The target is a YokE-like PH domain-containing protein from Bacillales.

Target sequence: MFIKYDEYELLELFLSEPISIVDDIEAGEFIYSYRDNKNFRVILTMDVYKQACSLSVTYNDFTVFSGDFKEVTSIKKVENDMIISINDDERIKVKFLKQVGVELL

Starting minibinder: MTHVHYLRVRGKTEQEAAENLEKKIEAVLDVFGIELSQRGEKYSLADERIYEDYDGSWIATARLNIRQ

Computed backbone of the complex, before any changes:
Amino acid sequence: MFIKYDEYELLELFLSEPISIVDDIEAGEFIYSYRDNKNFRVILTMDVYKQACSLSVTYNDFTVFSGDFKEVTSIKKVENDMIISINDDERIKVKFLKQVGVELL
Amino acid sequence: MTHVHYLRVRGKTEQEAAENLEKKIEAVLDVFGIELSQRGEKYSLADERIYEDYDGSWIATARLNIRQ
Repeated sequence: MFIKYDEYELLELFLSEPISIVDDIEAGEFIYSYRDNKNFRVILTMDVYKQACSLSVTYNDFTVFSGDFKEVTSIKKVENDMIISINDDERIKVKFLKQVGVELL
Repeated sequence: MTHVHYLRVRGKTEQEAAENLEKKIEAVLDVFGIELSQRGEKYSLADERIYEDYDGSWIATARLNIRQ
């Protein structure tokens, strides 16, 4: 079992390479981070093979959203948005363009 | 909210593994905008271990807890 994702889609959203939490990048434990010009920061921590991720959004270091998700089946890019699916249902949308934000679906 | 990261790195020697672990800790903290000097305030480390693997290489691990 694993999170379905495309590393190029995440690179296009976060505009930076992820950090591998362990030396072995095949372990599937990554941290993606993005900061826009308004000082919103989006941090996605994912564990591909445990189907878990956490999402943190801050504005000037104040927490706007924070959540841990289990049973994550996919993380995909739709236009300039990231969609996190849990048990094959789209549940979280993270917006990157114009105004960083999180929508619960 | 607390983010827990189980860090694991390898080195050719015990010292190299320890240095690689510190570099990994710094890299992860930098993502969160945290300085090493903010230990206790913004992050903590637990279960730090360094041991030799069966192939002669060294492994360093730690549990990194980040407050956010």

None of these binders has been made or tested, so every structure and binding effect below is a prediction.

After K24S, predicted affinity for the target is far lower than for the starting design. Binder Lys24, on helix 1, hydrogen-bonds to the backbone of target Ser20 and rests against target Ile21. Serine is probably too short to do either, though the variant has no reliable bound model to check this against. The start remains the incumbent, meaning the best design so far.

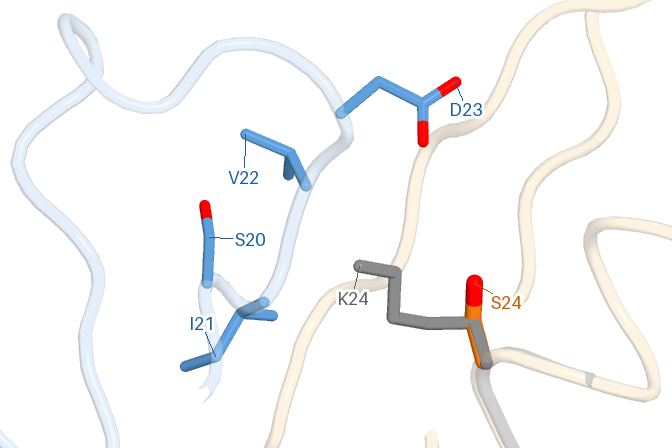
K24S overlaid on the earlier design's pose, with the old side chain gray, the new one orange, and target Ser20, Ile21, Val22 and Asp23 blue. The close-ups each come from a single predicted structure, whose polar contacts are dashed; the text follows the consensus of the predictions, so the two can differ.

The computed result for R8N+V31W is much weaker binding, and both swaps are dropped. In the incumbent, Arg8 on strand 1 touches target Val22 and pairs backbone to backbone with target Asp23, while Val31 on helix 1 nestles among target Ile19, Ile31 and Ile43. Tryptophan may be too bulky for that spot. However, the variant cannot be placed on the target with confidence, and neither swap can be blamed alone.

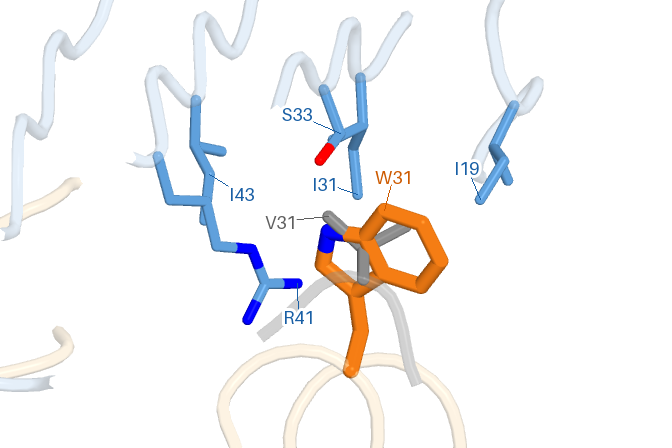
V31W beside target Ile19, Ile31, Ser33, Arg41 and Ile43.

With H5Y, the binder's modelled hold on the target tightens greatly. His5 on binder strand 1 lies against target Ile21 and Thr45. Tyrosine keeps both contacts, reaches target Ile31 and adds a hydrogen bond to Thr45. Its larger ring and hydroxyl seem well matched to a greasy patch with a polar group in it, enough to outweigh some packing lost at binder Met1, Lys24 and Val31. This variant becomes the incumbent.

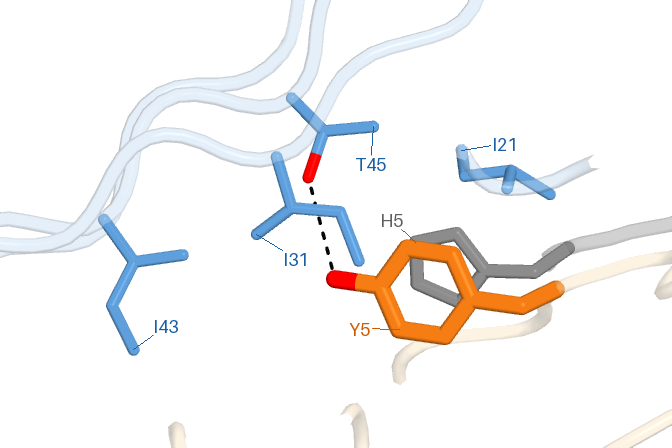
H5Y with target Ile21, Ile31, Ile43 and Thr45.

There is reason to expect that K24E makes binding much weaker. The lysine's hydrogen bond to the backbone of target Ser20 disappears, and glutamate only grazes the target loop from Ile19 to Val22. A carboxylate cannot donate that bond, and it may also be repelled by nearby target Asp23. A new contact between binder Leu7 and target Ile21 does not compensate, so Lys24 stays.

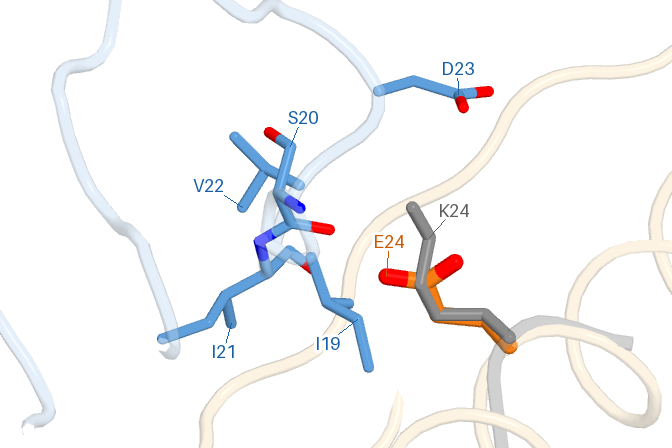
K24E next to target Ile19, Ser20, Ile21, Val22 and Asp23.

After A27S, predicted affinity is about the same. Alanine and serine at this helix 1 position both just brush target Ile19, so the added hydroxyl appears to have little to do. Binder Leu7 again picks up target Ile21, without evident benefit. The incumbent keeps Ala27.

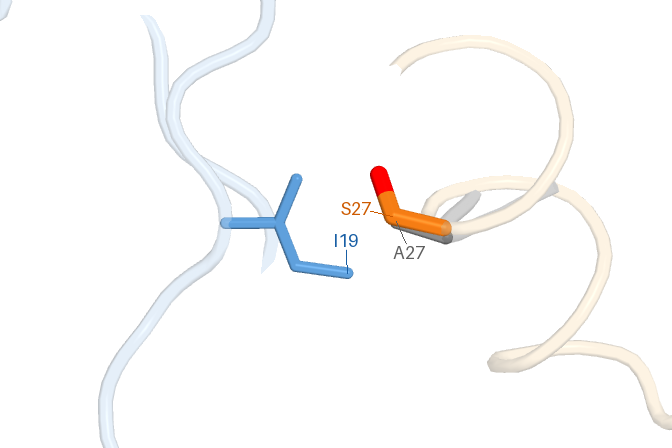
A27S beside target Ile19.

For F32Q, the computation gives far weaker binding. Phe32 on binder helix 1 leans on target Ile43, and its backbone hydrogen-bonds to target Arg41, whereas glutamine hardly engages either. Neighbouring binder Val31 also trades its packing against target Ile31 and Ile43 for contact with Ile19 and backbone hydrogen bonds to Ser33 and Arg41. A polar amide is probably poor cover for this hydrophobic surface, and the swap is discarded.

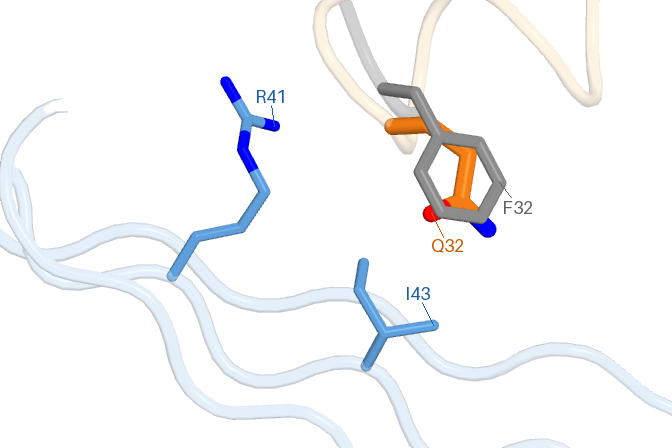
F32Q with target Arg41 and Ile43.

With Y5T, the predicted hold loosens sharply. No trustworthy bound arrangement emerges, so the explanation rests on what is removed: a ring spanning target Ile21, Ile31 and Thr45, and a hydrogen bond to Thr45. Threonine also has a hydroxyl, but presumably carries it much too close to the binder's backbone to substitute. Tyr5 is retained.

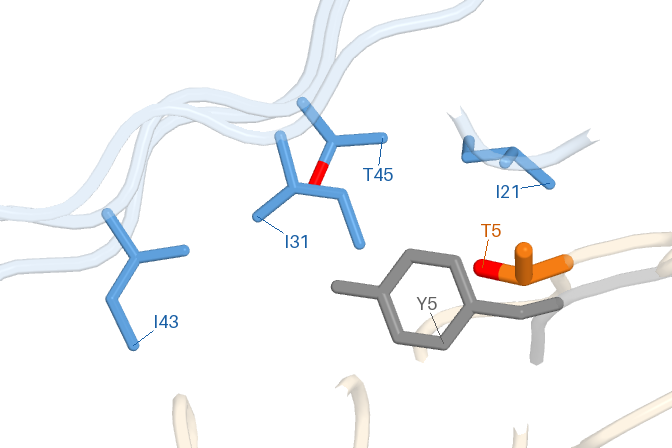
Y5T with target Ile21, Ile31, Ile43 and Thr45.

M1R+R67Y can be expected to make binding stronger. On binder strand 1, Met1 simply rests against target Ser66, while arginine hydrogen-bonds to that serine and forms a salt bridge with target Asp68. Binder position 67, on strand 4, makes no lasting target contact as either arginine or tyrosine. The contacts suggest M1R as the likelier contributor, but no variant separates the two. Both pass into the new incumbent.

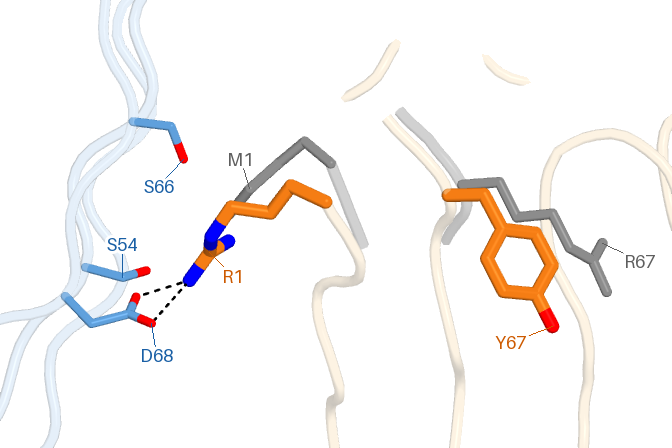
M1R+R67Y, shown with target Ser54, Ser66 and Asp68.

After D30E, computed affinity is essentially unchanged. Asp30 on binder helix 1 has only marginal contact with target Arg41, and so does glutamate. The extra methylene produces no salt bridge, and the swap is not kept.

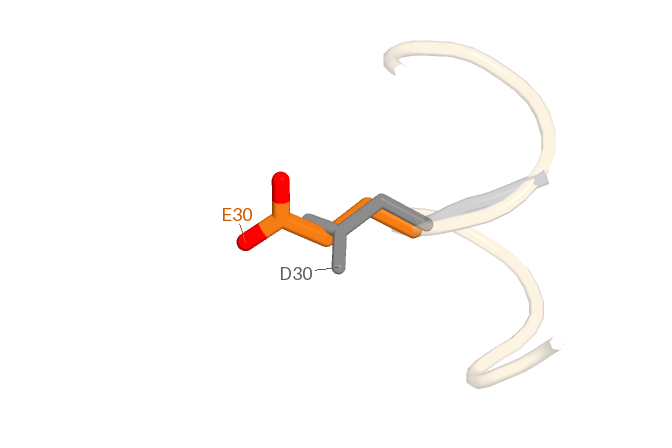
D30E, with no target residue close enough to be drawn.

The prediction for F32L is weaker binding. Leucine still meets target Ile43, but binder Val31 loses its packing against target Ile31, Ser33 and Ile43. Val31 instead touches target Ile19 and makes a backbone hydrogen bond to Ser33, while binder Gln68 gains a hydrogen bond to target Ser66. Being hydrophobic is apparently not enough at position 32, where a broad ring may help seat this part of the helix. The incumbent stands.

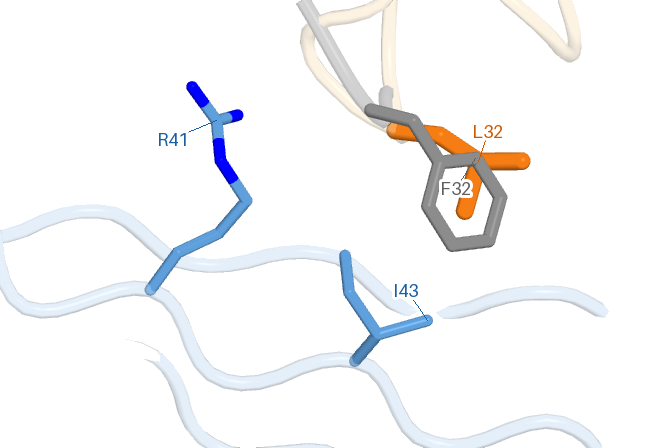
F32L beside target Arg41 and Ile43.

With F32W, the modelled hold on the target tightens. Tryptophan preserves the contact with target Ile43 and extends to target Ser56, which loses its hydrogen bond to binder Gln68. The larger ring system covers more of the target's strands, which plausibly more than repays that loss. This variant takes over as the incumbent.

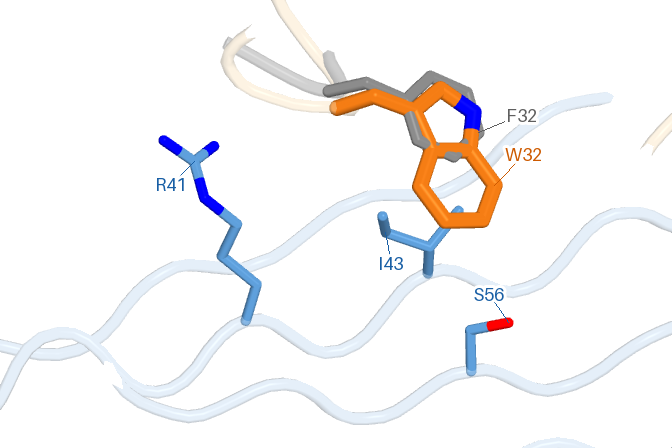
F32W with target Arg41, Ile43 and Ser56.

There is reason to expect that Y6M+R10L makes binding neither appreciably stronger nor weaker. Both swaps are on binder strand 1, where position 6 only skims target Ile21 and Val22 before and after. Position 10 hydrogen-bonds to target Asp23 through its own backbone, so leucine keeps that bond, and it adds some packing against the same residue. Neither swap is carried forward.

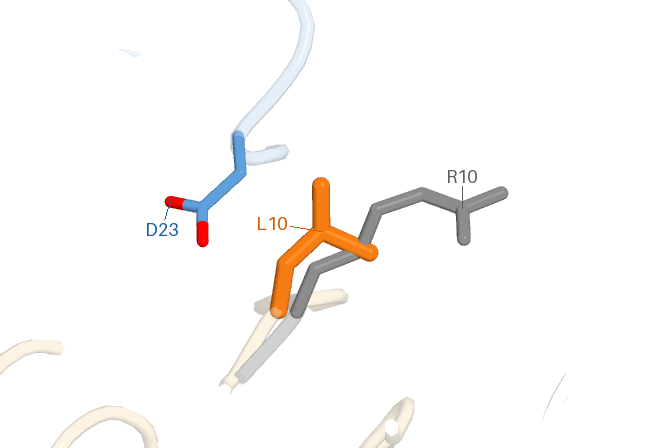
R10L next to target Asp23.

After K24Q, predicted affinity is far lower. In the current incumbent, Lys24 both hydrogen-bonds to the backbone of target Ser20 and forms a salt bridge with target Asp23. Glutamine can donate a hydrogen bond, but it is shorter and uncharged, and the variant yields no dependable model of the complex. Taken with the serine and glutamate results, this suggests that the site needs lysine's reach and positive charge. Lys24 stays.

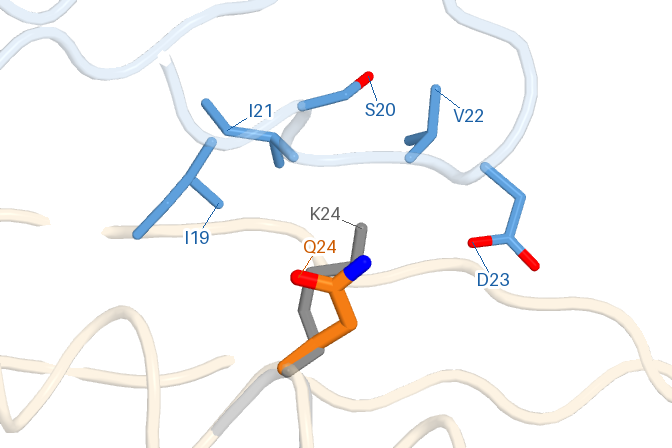
K24Q overlaid on the earlier design's pose, with target Ile19, Ser20, Ile21, Val22 and Asp23.

Binding computed for A27G is roughly unaltered. Binder Ala27 now sits against target Ile19, and glycine reduces that to a glancing touch. The methyl group seems to contribute little, but removing it brings no gain, so alanine remains.

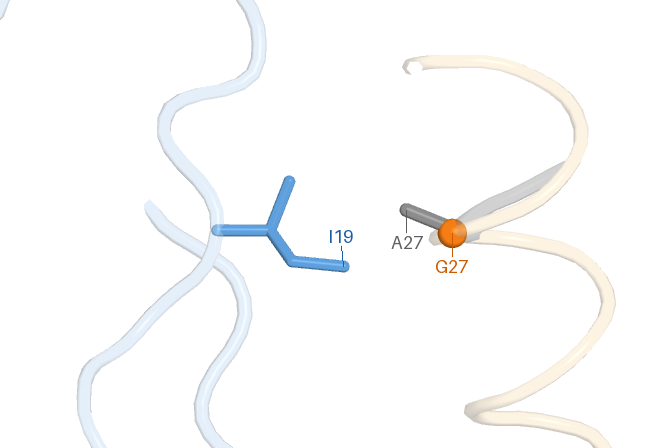
A27G beside target Ile19.

With R8V, the predicted hold is about the same. Valine maintains the contact with target Val22 and the backbone pairing with target Asp23, and adds a backbone hydrogen bond with target Ile21. Binder position 8 appears to work largely through its main chain, which a strand-friendly residue like valine can present just as well. The incumbent keeps Arg8.

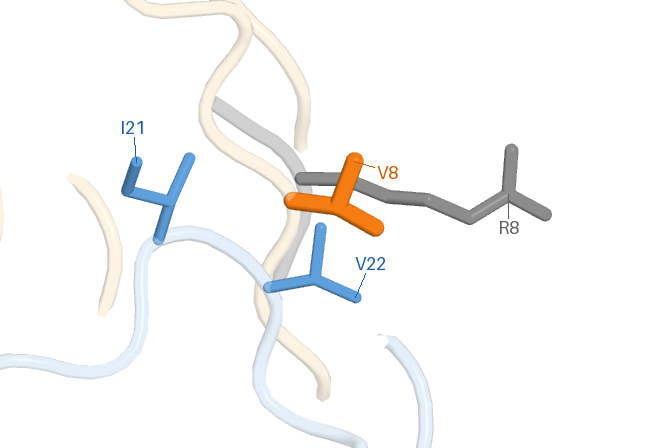
R8V with target Ile21 and Val22.

Q68V is expected to leave binding about where it is. Having lost its bond to target Ser56 when Trp32 arrived, Gln68 on binder strand 4 only brushes target Thr58 and Thr63. Valine has similarly faint contact with Thr63, so there seems to be little at stake. The swap is not adopted.

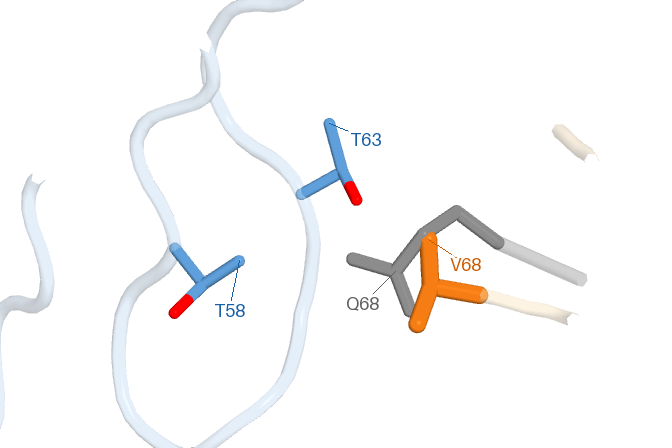
Q68V near target Thr58 and Thr63.

After Y5F, modelled affinity is lower. Phenylalanine still covers target Ile21, Ile31 and Thr45, but has no hydroxyl to bond to Thr45. Elsewhere, binder Ala27 loses target Ile19, and binder Trp32 loses target Ser56 while gaining a backbone hydrogen bond to target Arg41. The penalty is milder than with threonine, which suggests that the ring does much of the work and the hydroxyl adds to it. Tyr5 stays.

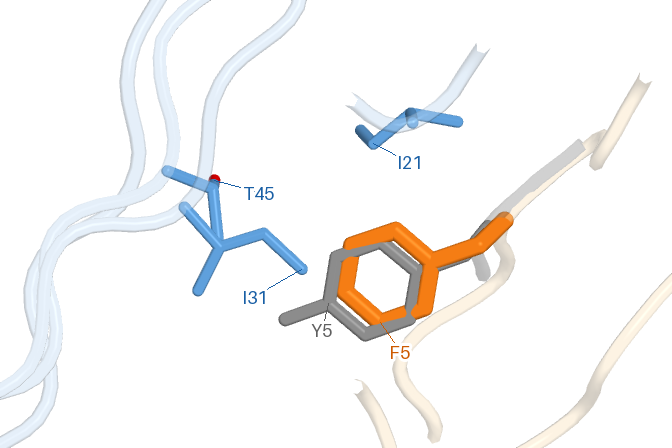
Y5F with target Ile21, Ile31 and Thr45.

The best design overall carries M1R+H5Y+F32W+R67Y. It is predicted to bind far better than the start, and its interface is modelled with confidence.

Final sequence: RTHVYYLRVRGKTEQEAAENLEKKIEAVLDVWGIELSQRGEKYSLADERIYEDYDGSWIATARLNIYQ

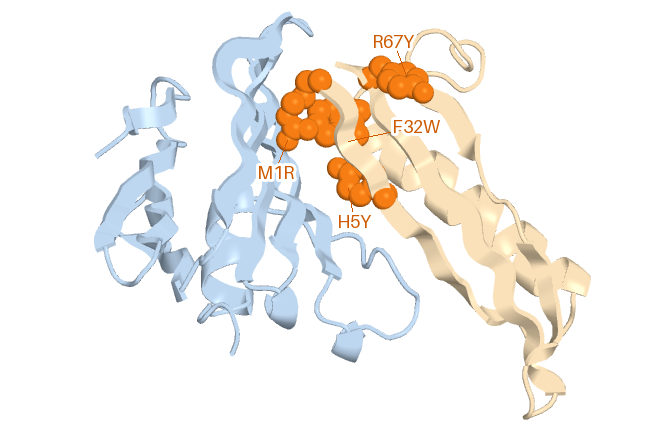
The whole final complex, with the target pale blue, the binder pale orange, and side chains that differ from the start as orange spheres.

For this target, the predictions favor a binder that covers the isoleucine-rich surface with aromatic rings and places positive charges by the aspartates at its edges. Binder position 5 does best with tyrosine, which spans target Ile21 and Ile31 while bonding to Thr45. Position 32 does best with tryptophan, over target Ile43 and Ser56. Alongside them, binder Val28 and Val31 supply compact hydrophobic packing, although neither is varied alone. Position 24 calls for lysine to engage the backbone of target Ser20 and the charge of Asp23. Arginine at position 1 looks suited to target Ser66 and Asp68, with the caveat that its gain comes together with R67Y.

Binder positions 8 and 10 hold the target loop around Asp23 largely through backbone bonds and accept valine and leucine, respectively. The swaps tried at the lightly engaged positions 6, 27, 30 and 68 make little predicted difference. The models argue against a shorter neutral or acidic residue at 24, losing the ring or hydroxyl at 5, a smaller nonaromatic side chain at 32 (especially a polar one), and the combination of Asn8 with Trp31.